Biochemist: What is that glutamate at the end of the target's helix, just before the chain turns into a loop?

Structural biologist: It is part of an acidic patch next to a hydrophobic surface. The target is a RecJ OB domain-containing protein from Gammaproteobacteria, possibly just one domain of it, and the binder is a nanobody. Every structure and binding effect here is a model's prediction, plausible perhaps, but unmeasured.

Biochemist: Here are the sequences, numbered straight along each chain with no antibody scheme.

Target: MDYEKFYKELFAPLEEKYGVLDEDTITSFVGFSAGGPVSLSKIEDKNLYVTCELAVYPDQRVSSEGLKFELFSIGSHSDDWCRTVFTAIGELSFEAELGDRHKINITGLVEGPEATDKIQLHLFSKTKIGNETYGLYEVVDV

Starting nanobody: QVQLQESGGGLVQAGGSLRLSCAASGSIDDDTIVGWYRQAPGKQREFVAISFKGVEFEAGSVKGRFTISRDNAKNTVYLQMNSLEPEDTAVYYCNVKQGGDEYWGQGTQVTVSA

Predicted complex (target, then binder):
């Protein structure tokens, strides 16, 4: 799979609305499949962070809308919050079917001034790539 | 090797409550994935609830009525079941994933009478 082309297509609706993703994305030497934090792409001056590694794994469960997907947040949360929360929600997406308007309790996952008790997933876009349809879900505070 | 023992099932009237417990023979911590599943007669096993790393999530069919919790010091996982309906009648199974291994209990019967 050509991952660069795949993510360019998947992220096009996000880029149309919010602007072009920064070229030098957040990466991890220990990838998500090896137990490390999920990889993120970003628009740093807008605090926009999007996962760029979940939907390509065969074992991610399709959402209630029938989609493999990535997660994003804009304007509300730091890089560190997004990395921590999206890694946990990403892991959840391999264990349970998630979908639009689903609420997830994350009490205690993030400490300090950014502590968050609950988030909700909002379907942002559907994009057909090849024979399959992929989604972007916004993670919002409840 | 983790052994799981469910308890707390039984017969209850609709609208009632039950609390299921699952005792684990080994140590569980916040990174351990713990969950509840159920299987009604003639149906496939279905997801009920999961907890790990400070995340808790319940299936839509039981949302607002069931709550997963855990007490790691006691190596015990709980399912609080409120506002029970006859459609909740099933065998409830505890599930633990730890170190790449998956463990199941033998299940506890919950029967909700009209």
């Amino acid at each position: 799979m050509d991952y660069e082309k795949f993510y360019k297509e998947l992220f096009a609706p996000l880029e149309e609305k919010y602007g072009v993703l920064d070229e030098d994305t957040i990466t991890s030497f220990v990838g998500f499949s090896a137990g490390g934090p999920v990889s993120l792409s970003k628009i740093e001056d807008k605090n926009l962070y999007v996962t760029c590694e979940l939907a390509v794994y065969p074992d991610q469960r399709v959402s209630s809308e029938g989609l493999k997907f990535e997660l994003f947040s804009i304007g509300s949360h730091s890089d560190d919050w997004c990395r921590t929360v999206f890694t946990a929600i990403g892991e959840l997406s391999f264990e349970a079917e998630l979908g639009d308007r689903h609420k997830i309790n994350i009490t205690g996952l993030v400490e300090g001034p950014e502590a968050t008790d609950k988030i909700q997933l909002h379907l942002f876009s559907k994009t057909k790539i090849g024979n399959e349809t992929y989604g972007l879900y916004e993670v919002v505070d409840v | 090797q983790v052994q799981l023992q469910e308890s707390g099932g039984g017969l209850v009237q609709a609208g009632g409550s039950l609390r299921l417990s699952c005792a684990a023979s080994g140590s569980i911590d916040d990174d351990t994935i713990v969950g509840w599943y159920r299987q009604a007669p003639g149906k496939q096993r279905e997801f009920v609830a999961i907890s790990f790393k400070g995340v808790e999530f319940e299936a839509g069919s039981v949302k607002g009525r069931f709550t997963i919790s855990r007490d790691n010091a006691k190596n015990t996982v709980y399912l609080q079941m409120n506002s029970l309906e006859p459609e909740d009648t099933a065998v409830y199974y505890c599930n633990v994933k730890q170190g790449g291994d998956e463990y199941w209990g033998q299940g506890t019967q919950v029967t909700v009478s009209a």

How do they meet?

Structural biologist: Mostly through the binder's CDR2. Ile50, Phe52 and Lys53 lie against the target's helix, Glu56 pairs with a target strand, and Phe57 sits between helix and strand. Framework Phe47 touches the target's Ala96, and Lys97 of CDR3 reaches that glutamate, Glu95.

Biochemist: What happens with G54F and F57S, both in CDR2?

Structural biologist: The mutant is predicted to bind far more weakly than the start. The binder's Gly54 only grazes the target, but Phe57 nestles among the target's Leu92, Ala96, Leu98, His102 and Ile104. A small, polar serine probably cannot fill that pocket, though the mutations are not separated and the mutant has no reliable pose.

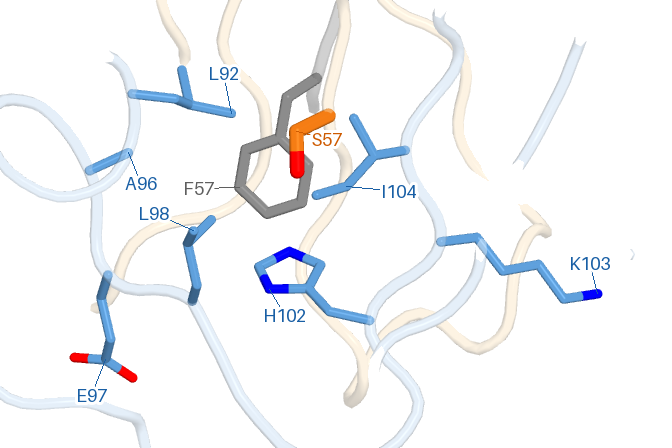
F57S beside the target's Leu92, Ala96, Leu98, His102 and Ile104, with the old side chain gray, the new one orange and target residues blue. These views use one predicted model apiece and draw its polar contacts as dashes; the text follows the consensus of the predictions, so the two can differ.

Biochemist: And I50L with F52L?

Structural biologist: Predicted binding is about unchanged, so the start remains the running best. Leu50 rests on the target's Glu95 as isoleucine does, while Leu52 keeps phenylalanine's contact with Glu91 but loses Leu92. Nearby, the binder's Val55 gains the target's Ile106 and Phe57 loses Ile104, so the changes may offset each other.

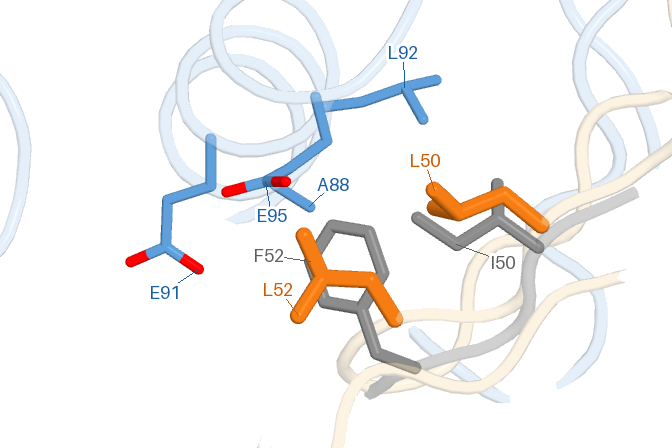
F52L and I50L with the target's Ala88, Glu91, Leu92 and Glu95.

Biochemist: What about V55T?

Structural biologist: Binding is predicted to be much weaker. This CDR2 valine lightly brushes a mostly hydrophobic stretch of the target, including Leu92, Ile104, Ile106 and Leu109. Threonine swaps a methyl for a hydroxyl, which may be costly to bury there, but no dependable pose emerges to show it.

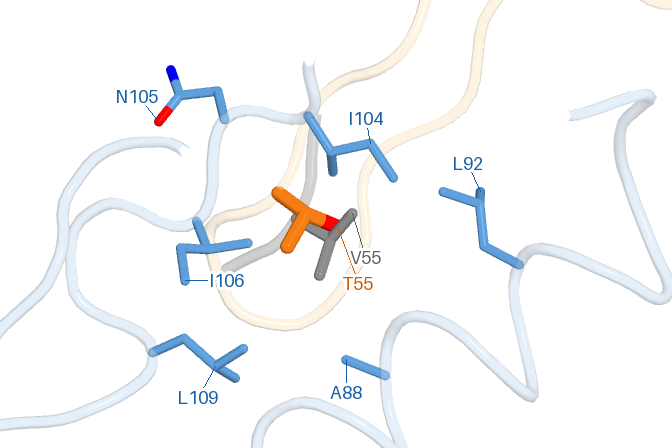
V55T with the target's Ala88, Leu92, Ile104, Ile106 and Leu109.

Biochemist: How does F57I fare?

Structural biologist: It is predicted to bind far more weakly, with no convincing placement on the target. Isoleucine is still hydrophobic, so that alone seems insufficient. The pocket between the target's Leu92 and Ile104 probably suits the reach and flatness of a phenyl ring.

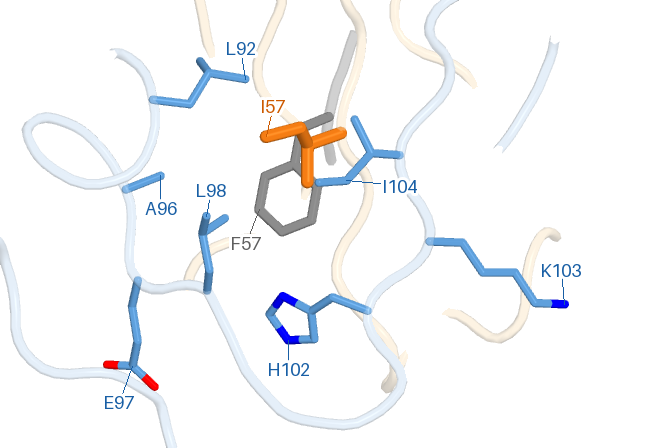
F57I with the target's Leu92, Ala96, Leu98, His102 and Ile104.

Biochemist: Suppose E56R comes with F57L.

Structural biologist: The prediction is much weaker binding, and the pose is uncertain. The binder's Glu56 hydrogen-bonds to the target's Asn105 backbone to backbone, which arginine could in principle also do. Losing the ring at 57 is the likelier cause, though the charge reversal may contribute.

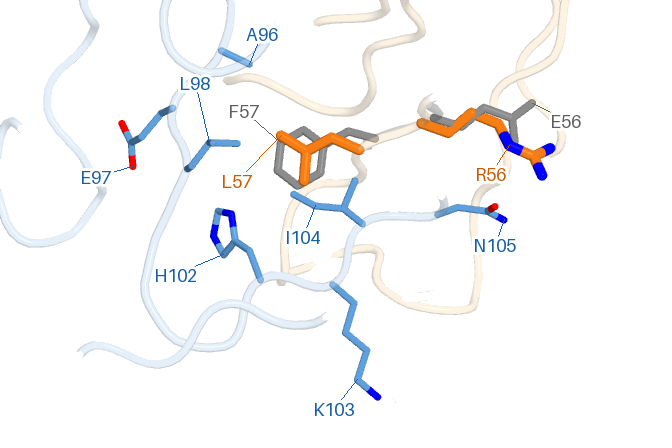
F57L and E56R with the target's Leu98, His102, Ile104 and Asn105.

Biochemist: And G54S with F57W?

Structural biologist: This mutant is also predicted to bind far more weakly, and cannot be placed with confidence. Tryptophan is aromatic but may be too large for the pocket Phe57 fills. Serine's share of the loss is unknown.

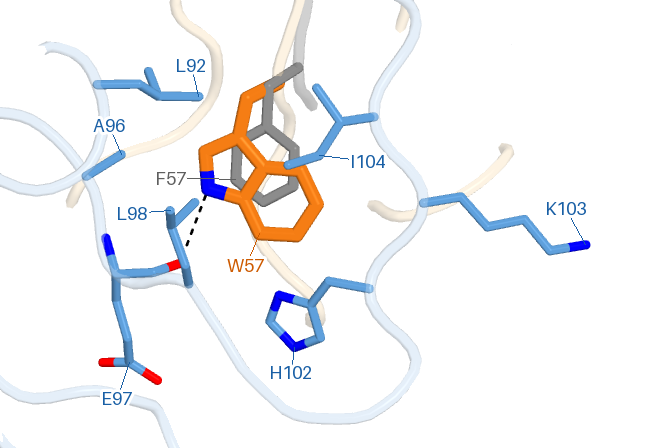
F57W with the target's Leu92, Ala96, Leu98, His102 and Ile104.

Biochemist: What do V55R and F57Y do?

Structural biologist: Together they are predicted to weaken binding greatly, leaving no trustworthy pose. Arginine brings a charge to the nonpolar surface beside Val55, and tyrosine adds a hydroxyl to the pocket-filling ring. Either could be responsible.

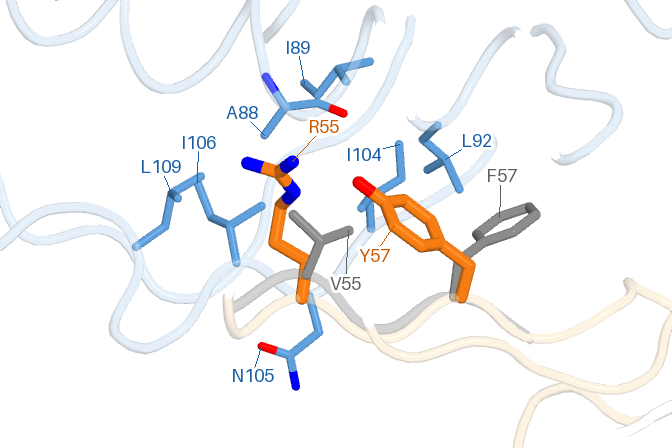
F57Y and V55R laid onto the earlier design's pose, with the target's Ala88, Leu92, Ile104, Ile106 and Leu109.

Biochemist: What about I33K, in CDR1?

Structural biologist: It is predicted to bind far more tightly and becomes the running best. Isoleucine hardly reaches the target's Glu95, whereas lysine lies along Glu91 and forms salt bridges with Glu91 and Glu95. These glutamates are a helical turn apart, so a long, positively charged side chain can serve both.

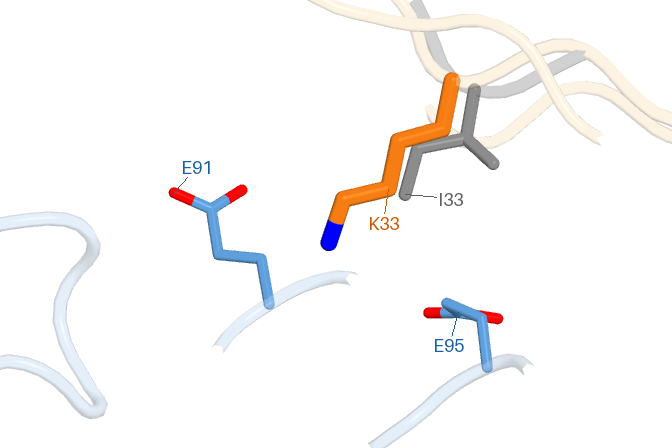
I33K with the target's Glu91 and Glu95.

Biochemist: With Lys33 carried forward, how about I50L and G54V?

Structural biologist: That mutant is predicted to bind much more weakly and has no reliable pose. In the running best, Ile50 meets the target's Glu95, and Gly54 makes a backbone hydrogen bond with the target's Thr107. Leu50 is tolerated alongside F52L, so suspicion falls on valine, whose branching near the backbone may distort the loop.

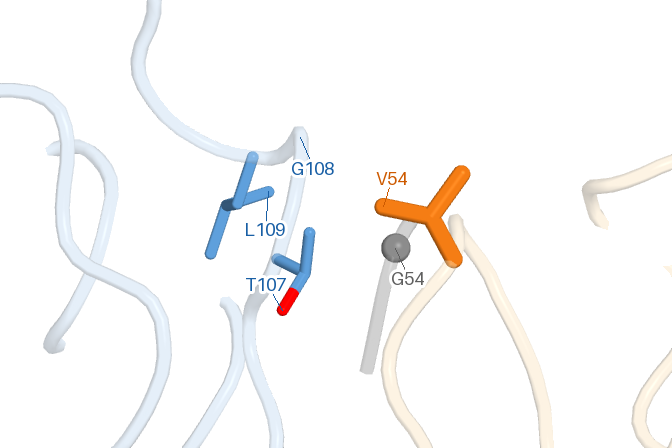
G54V with the target's Thr107, Gly108 and Leu109.

Biochemist: And E56L with F57T?

Structural biologist: Far weaker binding is predicted, with the complex poorly defined. Threonine is short and polar, so it probably leaves Phe57's pocket underfilled. Whether Leu56 also disturbs the backbone pairing with the target's Asn105 is unclear.

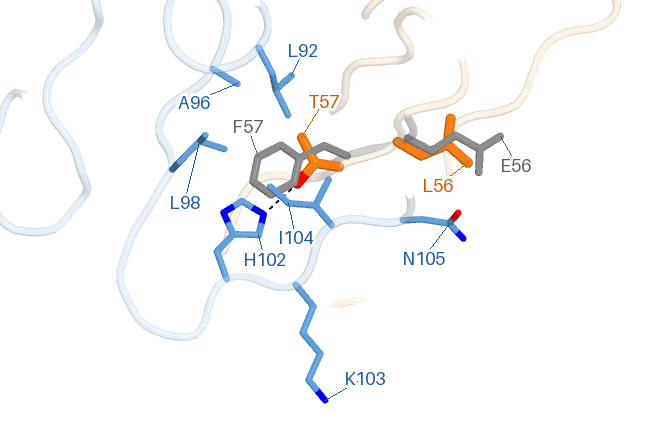
F57T and E56L with the target's Leu92, Leu98, His102, Ile104 and Asn105.

Biochemist: What comes of K33I with G100S?

Structural biologist: The mutant is predicted to bind much more weakly. Restoring isoleucine removes position 33's salt bridges to the target's Glu91 and Glu95, leaving only a glancing touch on Glu95. Position 100, in CDR3, has no lasting target contact either way, so the lysine probably explains the loss.

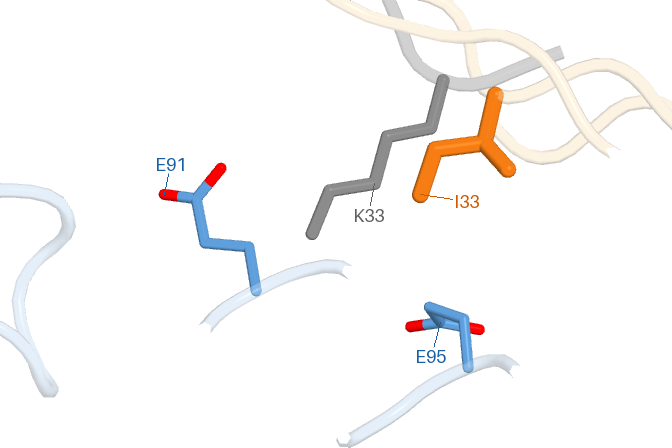
K33I with the target's Glu91 and Glu95.

Biochemist: How about I50F?

Structural biologist: It is predicted to bind far more weakly. The binder's Ile50 sits against the target's Glu95, and a rigid ring may crowd the helix there. Without a credible pose, that remains an inference.

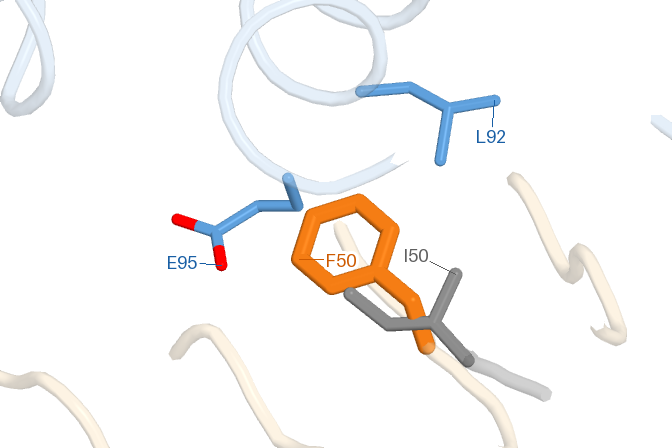
I50F with the target's Leu92 and Glu95.

Biochemist: And I50H?

Structural biologist: Again the prediction is much weaker binding, with no settled pose. Histidine could in principle hydrogen-bond to the target's Glu95, yet it fares like phenylalanine. Since leucine can be accommodated, this spot seems to prefer an aliphatic side chain to a ring.

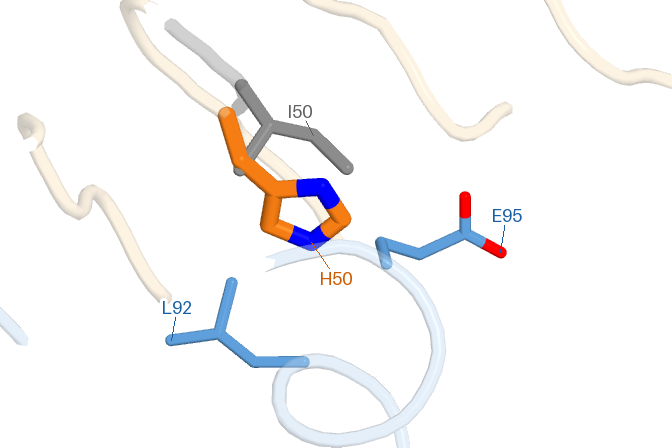
I50H with the target's Leu92 and Glu95.

Biochemist: What happens with G54H and G100A?

Structural biologist: The pair is predicted to bind more tightly, and both mutations enter the running best. Glycine's backbone bond to the target's Thr107 gives way to histidine lying against Gly108 and Leu109. The binder's Lys33 also settles onto the target's Glu95, and Lys53 onto Glu91. Ala100 makes no persistent contact, so histidine covering that target loop is the likelier cause, although it is not isolated.

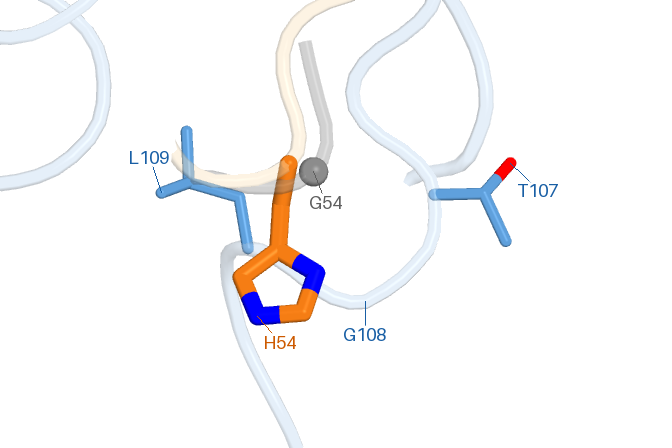
G54H with the target's Thr107, Gly108 and Leu109.

Biochemist: And F52V with F57I?

Structural biologist: They are predicted to weaken binding sharply, and no clear pose remains. The binder's Phe52 covers the target's Glu91 and Leu92, and Phe57 shares Leu92, so shrinking both probably uncovers that leucine. F57I is damaging by itself, so valine's effect cannot be judged.

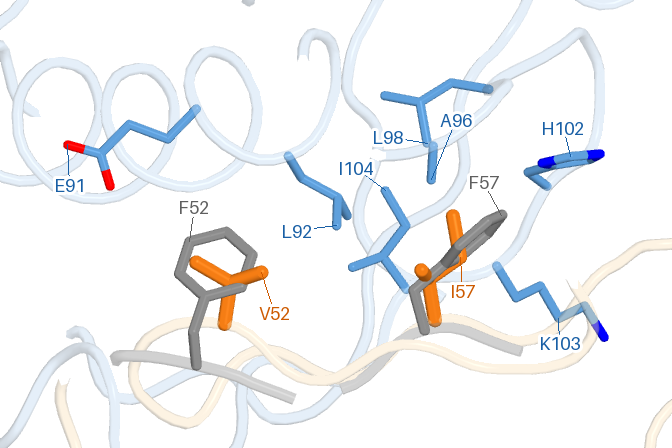
F57I and F52V with the target's Glu91, Leu92, Ala96, Leu98 and Ile104.

Biochemist: What about D29N and V34L, in CDR1?

Structural biologist: This mutant is predicted to bind more tightly and takes over as the running best. Neither position steadily touches the target before or after, so contacts do not explain the gain. Removing a negative charge might help against an acidic target, or leucine might brace the loop carrying Lys33.

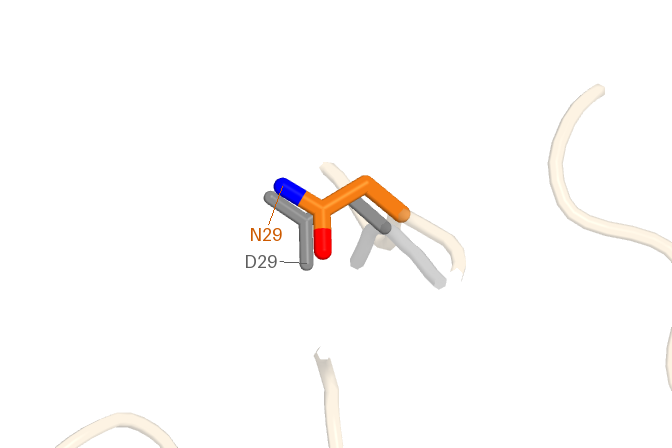
D29N, with no target residue close enough to be drawn.

Biochemist: And I50L with K97L?

Structural biologist: Binding is predicted to be far weaker. Leu50 keeps isoleucine's contact with the target's Glu95, but the binder's Leu97 merely skims that glutamate, where lysine forms a salt bridge. The lost charge pair is the probable cause, even with Lys33 present.

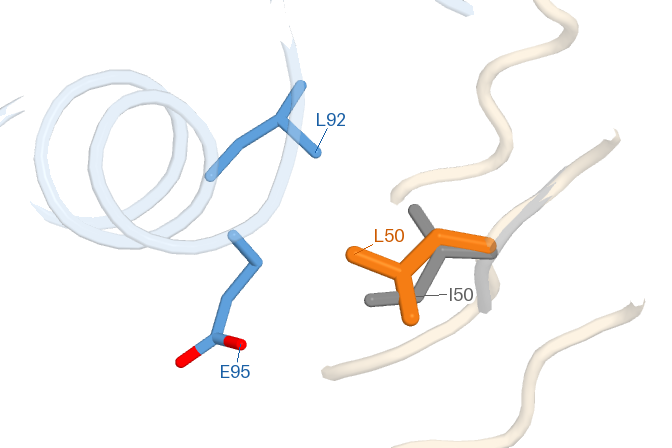
I50L with the target's Leu92 and Glu95.

Biochemist: Which design comes out best overall?

Structural biologist: The one carrying D29N, I33K, V34L, G54H and G100A. It has a confidently modelled interface and is predicted to bind far more tightly than the start.

Final nanobody: QVQLQESGGGLVQAGGSLRLSCAASGSINDDTKLGWYRQAPGKQREFVAISFKHVEFEAGSVKGRFTISRDNAKNTVYLQMNSLEPEDTAVYYCNVKQGADEYWGQGTQVTVSA

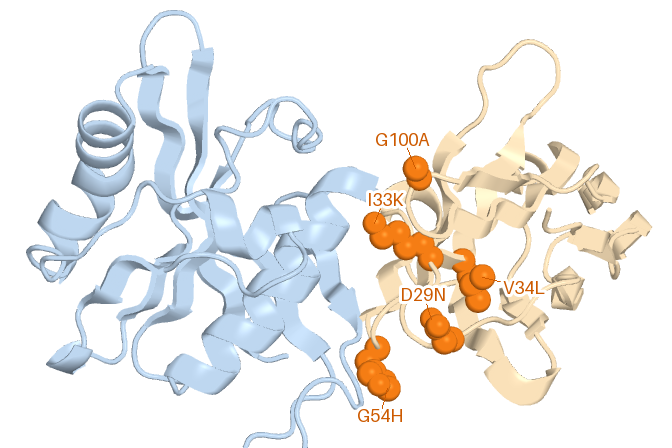
The whole final complex, target pale blue and binder pale orange, with side chains that differ from the start as orange spheres.

Biochemist: So what does this target want from a binder?

Structural biologist: The predictions favor positive charge against its acidic helix: the binder's Lys33 bridging Glu91 and Glu95, Lys53 on Glu91, and Lys97 on Glu95. They also favor phenylalanine at binder position 57, in the pocket formed by the target's Leu92, Ala96, Leu98, His102 and Ile104.

Around those anchors, they favor isoleucine or leucine at 50, phenylalanine or perhaps leucine at 52, and valine at 55. The binder's Phe47 stays on the target's Ala96, and the backbone at 56 pairs with Asn105. Histidine at 54 appears to suit the target's Gly108 and Leu109.

They argue against rings at 50, polar side chains at 55, probably valine at 54, and trading Lys33 or Lys97 for a hydrophobic residue. Every mutant replacing Phe57 is predicted to bind far more weakly, so that ring is best left in place.